# Fitting a nanobody to a greasy surface with charged edges

Burying a hydrophobic side chain is usually favorable, while burying a charge without a partner is costly. The DUF6471 domain-containing protein from Limnobacter poses both problems at once, with a largely helical site where nonpolar residues lie beside acidic and basic ones.

The target: MTKHERQARVVLRSIMARQDVTYKELARKLEMYGLELDHKALSTKINRGKFQFAFFIQCLDALDQIDKLDRLMTN

The starting nanobody (VHH): QVQLVESGGGLVQAGGSLRLSCTASGRVTDDLIIAWFRQAPGKEREFLATVRWSDGKAYYMDSVKGRFTISRDKGKNTVYLQMDSLKPEDTAVYYCTAVYLRVSSDDYWGQGTQVTVSS

Here is the predicted structure of the unmutated complex.
């Protein structure tokens, strides 16, 4: 559990809550990156916080969060 | 696959500005995402911001919100980190990293550039 892994978990869970996106929906969005995770495996992976930076970025991109200044408006 | 070289680090007074560059070579494709991290002495590596190569869209962590700007120039194969209102707490080695979105999760890293902010 590194600092950026803790940050990544908090960020992903916060975005999913704000957008009302379920792990099932996120799993479907991740298929375009070649990731074949069912929603339970995805939930476990995110909640453990033990994932590579590349996976975090794929999640951010799938959630349409890679965008200028967007998080200035976040809760 | 992709090689990254950081530059632009140096010594600057508090309140000053620096622009870091991350020049990419090798396999530079539209599924690339480039990001900046930093590591201060005795601290863990910290993610700062990322930019999508294809369209220049960016994401920022709260720690640098309003002070740092990430951008890219496809013509120069370069990503920039503009750092304004620098504080002594920003002193660190700054690294760029790259990820291919549609390929296995290997990260590619530069060697880093030192930024020192004096009070």
């Amino acid at each position: 559990m590194t600092k950026h892994e803790r940050q990544a978990r908090v960020v992903l869970r916060s975005i999913m809550a704000r957008q009302d996106v379920t792990y099932k929906e996120l799993a479907r969005k991740l298929e375009m990156y070649g990731l074949e995770l069912d929603h339970k495996a995805l939930s476990t992976k995110i909640n453990r916080g033990k994932f590579q930076f590349a996976f975090f970025i794929q999640c951010l991109d799938a959630l349409d969060q890679i965008d200028k200044l967007d998080r200035l408006m976040t809760n | 696959q992709v090689q990254l070289v950081e530059s632009g680090g140096g010594l600057v007074q508090a309140g000053g500005s620096l622009r870091l560059s991350c020049t990419a070579s090798g396999r530079v494709t539209d599924d690339l995402i480039i990001a900046w991290f930093r590591q201060a002495p005795g601290k863990e590596r910290e993610f700062l911001a990322t930019v999508r190569w294809s369209d220049g869209k960016a994401y920022y962590m709260d720690s640098v919100k309003g002070r740092f700007t990430i951008s890219r120039d496809k013509g120069k194969n370069t990503v920039y980190l503009q750092m304004d209102s620098l504080k002594p707490e920003d002193t660190a080695v700054y690294y760029c990293t790259a990820v291919y979105l549609r390929v296995s999760s290997d990260d590619y890293w530069g060697q880093g550039t030192q930024v020192t902010v004096s009070s």

Every structure and binding effect here comes from computation, not experiment. Each round makes two substitutions in the baseline, the best nanobody so far. Numbering runs sequentially along each chain rather than following an antibody scheme.

## 1. What comes of tyrosine 100 to phenylalanine and serine 105 to asparagine?

Both sit in CDR3. Tyr100 grazes target Gln58, and Ser105 brushes Gln52 and Ala54.

Prediction: Affinity is expected to stay about level, so the baseline stands. Phe100 makes a backbone hydrogen bond to target Gln58, and Asn105 rests on Ala54. Gains may be offset by framework Glu44 losing its salt bridge to target Arg6.

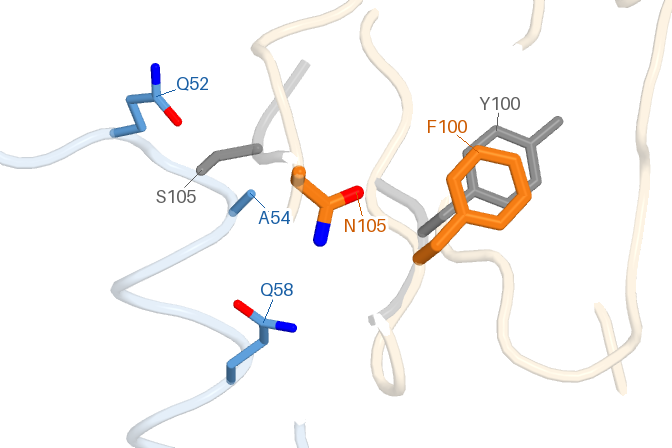
Tyrosine 100 to phenylalanine and serine 105 to asparagine near Gln52, Ala54 and Gln58, with old side chains gray, new ones orange and target residues blue. The close-ups each come from a single predicted structure, whose polar contacts are dashed; the text counts only contacts that most of the models share.

## 2. What about threonine 50 to glutamate and arginine 52 to glutamate?

In CDR2, Thr50 leans on target Ile57, and Arg52 forms a salt bridge with Asp61.

Prediction: The variant is about as likely to bind, by the model, and is not kept. It docks differently, with Glu50 pairing with target Arg6 and Arg9, and Glu52 with Arg13. Finding basic partners probably compensates for the lost contacts.

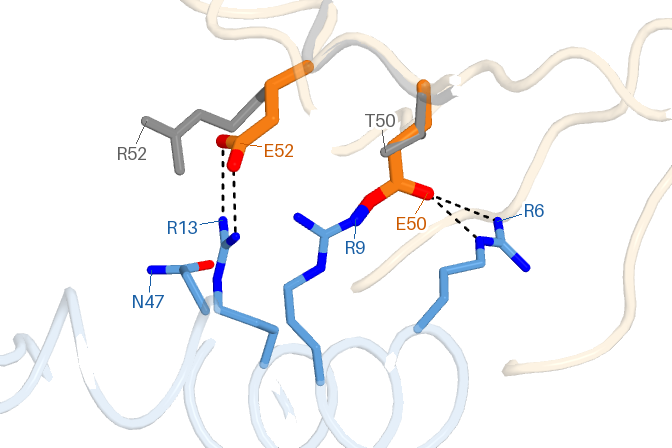
Threonine 50 and arginine 52 to glutamate with target Arg6, Arg9 and Arg13, the old binder overlaid on the new pose.

## 3. And threonine 50 to proline with arginine 52 to lysine?

The same contacts with target Ile57 and Asp61 are at stake.

Prediction: This design is expected to be a weaker binder and is dropped. It has no reliable placement. Lysine keeps the charge, so proline distorting the backbone is a plausible but unproven cause.

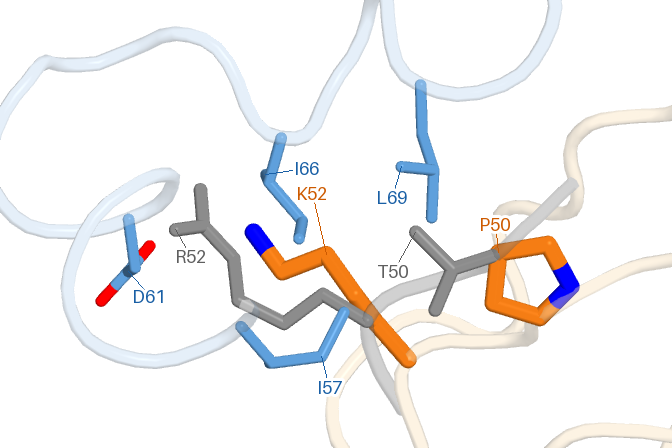
Threonine 50 to proline and arginine 52 to lysine, with target Ile57 and Asp61.

## 4. What follows from tyrosine 59 to phenylalanine and aspartate 106 to serine?

Tyr59 in CDR2 lies against target Leu60. Asp106 in CDR3 has no lasting contact.

Prediction: The pair is expected to enhance affinity and becomes the baseline. In a shifted pose, Phe59 reaches target Val11 as well as Leu60, while binder Arg52 and Lys57 gain salt bridges to Asp64. Shedding a hydroxyl may suit the greasy patch, though Ser106 could contribute without touching the target.

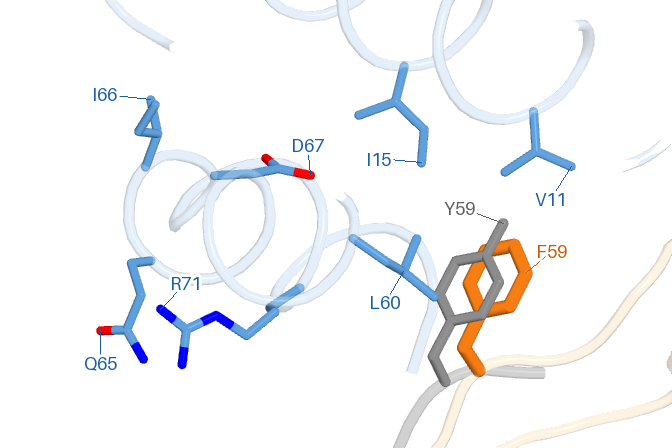
Tyrosine 59 to phenylalanine, with target Val11, Ile15 and Leu60.

## 5. How do isoleucine 33 to valine and arginine 52 to phenylalanine fare?

Ile33 in CDR1 contacts target Ile57, and Arg52 now bridges Asp61 and Asp64.

Prediction: The variant is far less likely to bind, by the model, and is discarded. Its position on the target is uncertain. Phenylalanine cannot replace the salt bridges, which probably hurts, and valine's shorter reach may too.

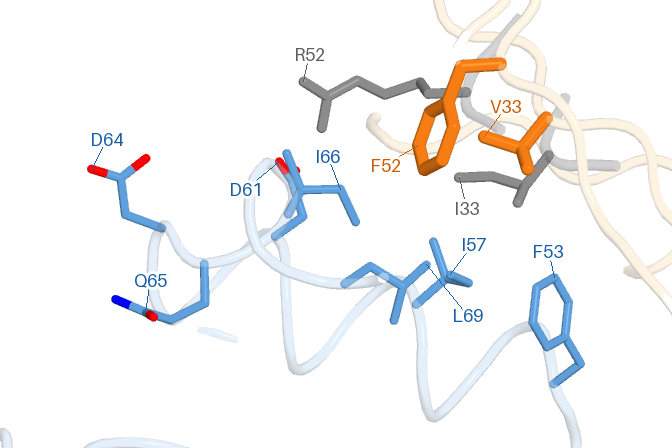
Isoleucine 33 to valine and arginine 52 to phenylalanine, with target Ile57, Asp61 and Asp64.

## 6. What about isoleucine 33 to alanine and valine 103 to threonine?

Ile33 meets target Ile57, while Val103 in CDR3 has no regular partner.

Prediction: Expected affinity hardly moves, and the baseline remains. Ala33 only skims target Ile57, and Thr103 stays clear. Binder Thr50 gains contact with Ile57 as Val99 loses it, suggesting that neighbors can share this job.

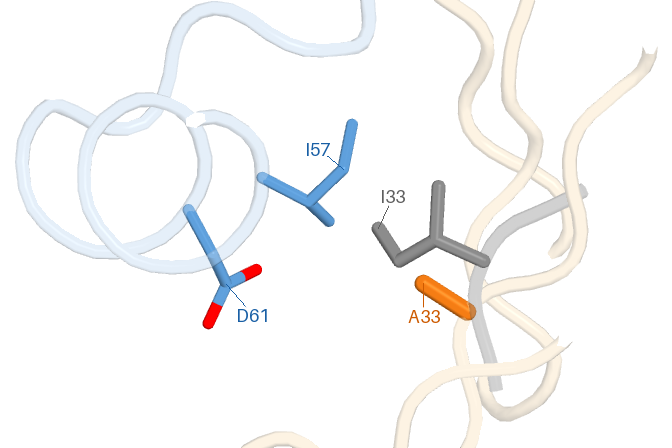
Isoleucine 33 to alanine, with target Ile57 and Asp61.

## 7. What comes of arginine 52 to lysine and aspartate 55 to asparagine?

Arg52 pairs with target Asp61 and Asp64. Asp55, also in CDR2, makes no consistent contact.

Prediction: This nanobody is predicted to bind more tightly and takes over as baseline. The pose shifts, Lys52 bridges only Asp61, and Asn55 remains unengaged, so the contacts don't explain the gain. Removing a negative charge opposite an acidic surface may help.

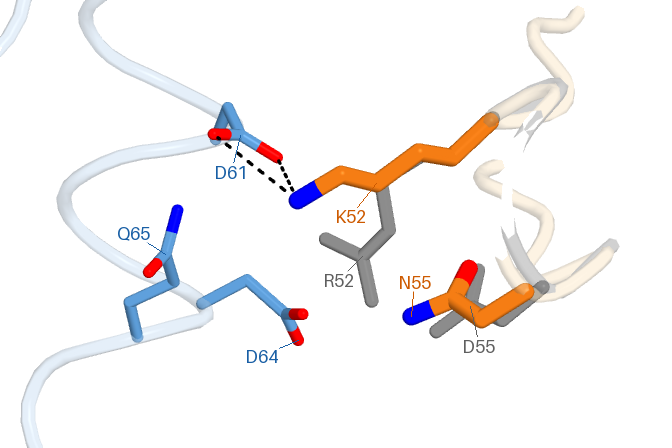
Arginine 52 to lysine and aspartate 55 to asparagine, with target Asp61, Asp64 and Gln65.

## 8. And isoleucine 33 to methionine with lysine 57 to arginine?

Ile33 touches target Ile57, and Lys57 in CDR2 forms a salt bridge with Asp64.

Prediction: The result is expected to be a stronger binder, and both substitutions carry forward. The pose adjusts, and Met33 spans target Ile57 and Asp61. Arg57 pairs with Asp64 and Asp70, lies against Met73 and hydrogen-bonds to its backbone. Arginine's broad guanidinium group can serve several partners, although methionine may share the credit.

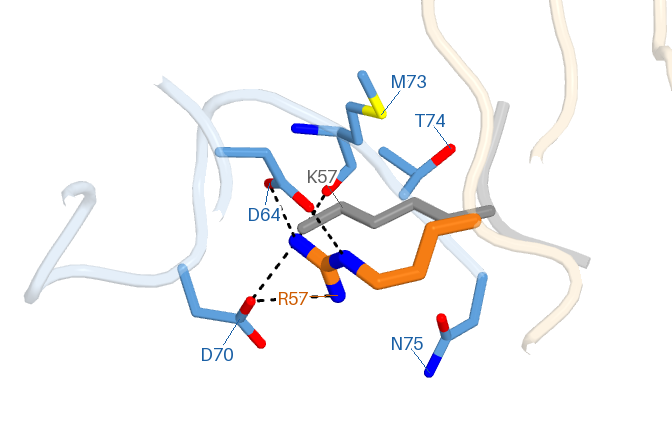
Lysine 57 to arginine, with target Asp64, Asp70 and Met73.

## 9. What follows from phenylalanine 59 to tyrosine and serine 104 to alanine?

Phe59 by now nestles among target Val11, Ile15, Leu60, Leu72 and Met73. Ser104 in CDR3 has no stable contact.

Prediction: The pair is expected to reduce affinity sharply and is rejected. The binder shifts, Tyr59 moves to target Leu69 and Asp70, and Arg57 loses Asp64. Ala104 gains a backbone hydrogen bond to Gln58. The hydroxyl may be unwelcome in the nonpolar pocket.

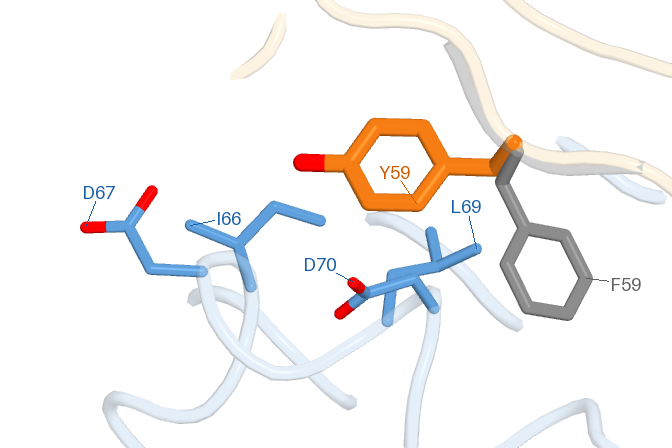
Phenylalanine 59 to tyrosine with target Leu69 and Asp70, the old binder overlaid on the new pose.

## 10. How do alanine 35 to leucine and arginine 57 to glycine fare?

Ala35 in CDR1 sits against target Phe53. Arg57 holds Asp64, Asp70 and Met73.

Prediction: Binding is predicted to be much weaker, so neither stays. In a displaced pose, Gly57 holds nothing, and Leu35 merely brushes target Phe53 and Ile57. Losing arginine's network is a likely cost, and leucine may be too bulky.

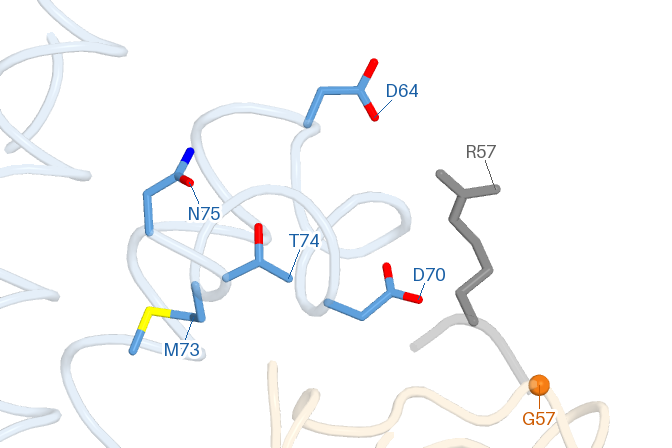
Arginine 57 to glycine, with target Asp64, Asp70 and Met73.

## 11. What about asparagine 55 to glycine and phenylalanine 59 to tryptophan?

Asn55 has no lasting partner, while Phe59 fills the target's hydrophobic pocket.

Prediction: This is expected to be a far weaker binder and is set aside. The pose moves, and Trp59 keeps target Val11 and Leu60 but misses Ile15, Leu72 and Met73. The larger ring probably fits poorly, and Gly55, still unengaged, may loosen the loop.

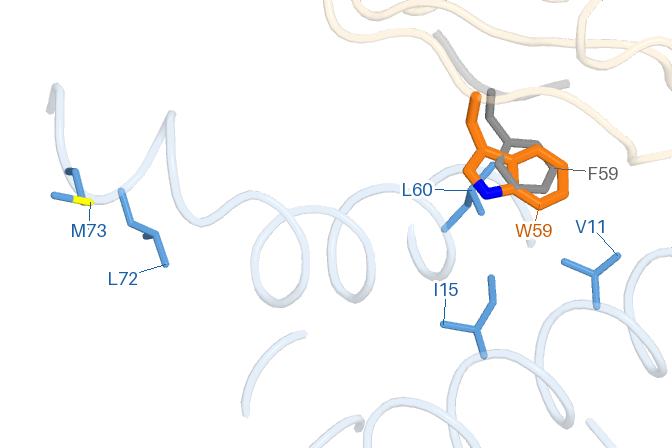
Phenylalanine 59 to tryptophan, with target Val11, Ile15, Leu60, Leu72 and Met73.

## 12. And alanine 58 to glutamate with phenylalanine 59 to lysine?

Ala58 in CDR2 shares a backbone hydrogen bond with target Thr74, next to Phe59 in its pocket.

Prediction: The model makes binding much less likely, and the baseline holds. No dependable pose emerges. Both substitutions add charge at or beside a greasy surface, where shedding water would be costly.

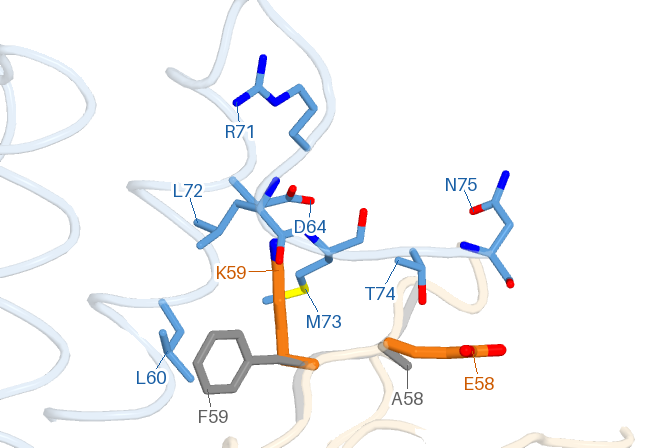
Alanine 58 to glutamate and phenylalanine 59 to lysine with target Leu60, Leu72, Met73 and Thr74, the variant overlaid on the earlier pose.

## 13. What comes of glycine 56 to alanine and arginine 57 to glutamate?

Gly56 in CDR2 skims target Thr74 and Asn75, and Arg57 pairs with Asp64 and Asp70.

Prediction: A large drop in affinity is expected, and the variant is abandoned. Ala56 loses contact. Glu57 touches target Lys68 but sits near Asp64, probably turning attraction into repulsion.

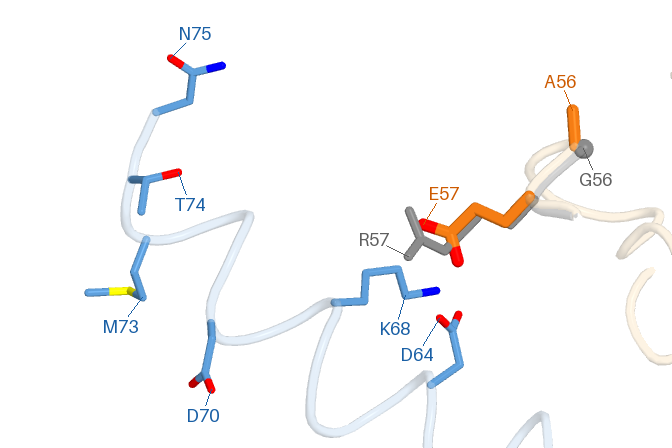
Glycine 56 to alanine and arginine 57 to glutamate, with target Asp64, Lys68 and Asp70.

## 14. What follows from leucine 101 to isoleucine and serine 106 to asparagine?

Leu101 in CDR3 contacts target Tyr33, Ile57, Gln58 and Asp61, with a backbone hydrogen bond to Gln58. Ser106 is unengaged.

Prediction: The design is predicted to bind more weakly and goes no further. Ile101 keeps everything except target Ile57, Asn106 finds no partner, and binder Arg57 loses Asp70. Branching nearer the backbone may spoil the fit at 101.

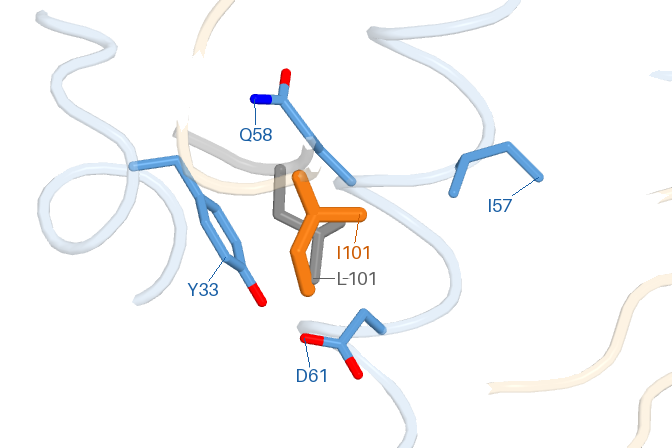
Leucine 101 to isoleucine, with target Tyr33, Ile57, Gln58 and Asp61.

## 15. How do threonine 50 to aspartate and serine 106 to histidine fare?

Thr50 rests on target Ile57, and Ser106 has no regular contact.

Prediction: The pair is expected to reduce affinity greatly and is not adopted. The binder cannot be placed reliably. A carboxylate probably suits Ile57 poorly, and round 2 accommodated one here only in another pose. Histidine's role is unclear.

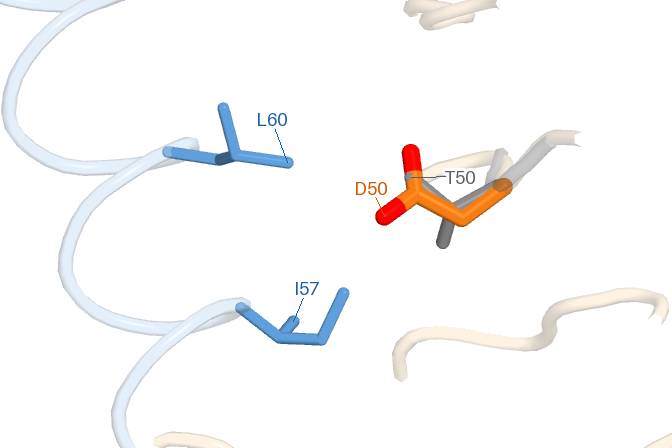
Threonine 50 to aspartate with target Ile57 and Leu60, the variant overlaid on the earlier pose.

## 16. What about alanine 58 to threonine and phenylalanine 59 to tyrosine?

Ala58 bonds to the backbone of target Thr74, and Phe59 occupies the pocket.

Prediction: This variant is much less likely to bind, by the model, leaving the baseline in place. Thr58 loses the hydrogen bond, and Tyr59 reaches only target Val11 and Leu60. Together with round 9, this casts suspicion on the hydroxyl, though tyrosine is never tested alone.

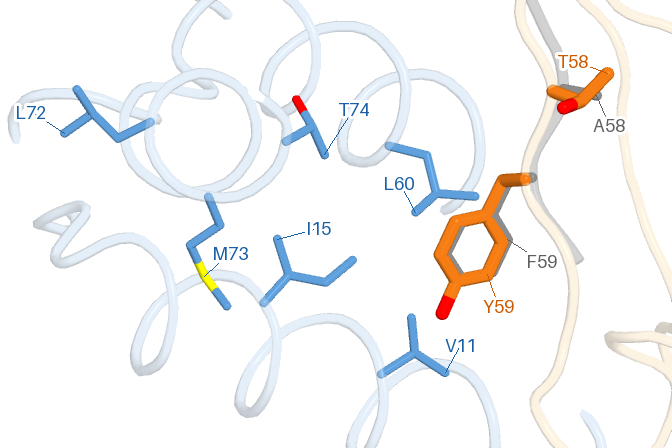
Alanine 58 to threonine and phenylalanine 59 to tyrosine, with target Val11, Leu60 and Thr74.

## 17. And glycine 56 to valine with serine 104 to alanine?

Gly56 lightly touches target Thr74 and Asn75, while Ser104 has no steady partner.

Prediction: The nanobody is predicted to bind far more weakly and is passed over. Val56 loses contact, Ala104 grazes target Ala54 and Gln58, and the shifted pose loosens contacts with Asp61 and Lys3. CDR2 may need glycine's flexibility, but Ala104 also appears in round 9's decline.

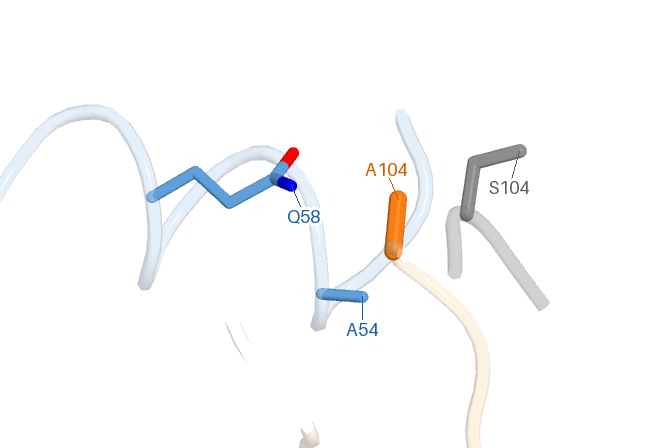
Serine 104 to alanine, with target Ala54 and Gln58.

## What this target wants

The best design comes from round 8 and carries Met33, Lys52, Asn55, Arg57, Phe59 and Ser106. It is predicted to bind far more tightly than the start, with moderate confidence in the modelled interface.

Its sequence: QVQLVESGGGLVQAGGSLRLSCTASGRVTDDLMIAWFRQAPGKEREFLATVKWSNGRAFYMDSVKGRFTISRDKGKNTVYLQMDSLKPEDTAVYYCTAVYLRVSSSDYWGQGTQVTVSS

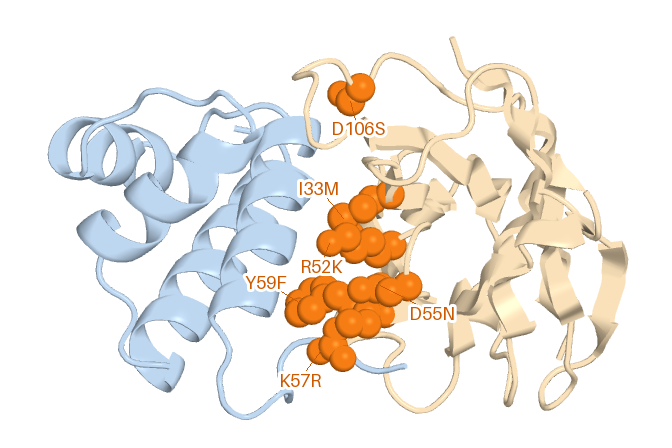
The final complex, with the target pale blue, the binder pale orange and side chains that differ from the start as orange spheres.

The predictions favor phenylalanine at binder position 59, in the pocket formed by target Val11, Ile15, Leu60, Leu72 and Met73. Beside it, they favor positive charge, with Lys52 facing target Asp61 and Arg57 facing Asp64 and Asp70.

Mostly nonpolar contacts complete the interface. Binder Ala35, Phe37, Phe47, Thr97 and Val99 surround target Phe53, while Met33, Thr50, Val99 and Leu101 cover Ile57. At the edge, binder Glu44 pairs with target Arg6.

In this pose, the predictions argue against tyrosine, tryptophan or lysine at 59, giving up positive charge at 52 or 57, proline or aspartate at 50, and larger residues at 56 and 58. Because every substitution comes in a pair, each of these preferences remains an inference.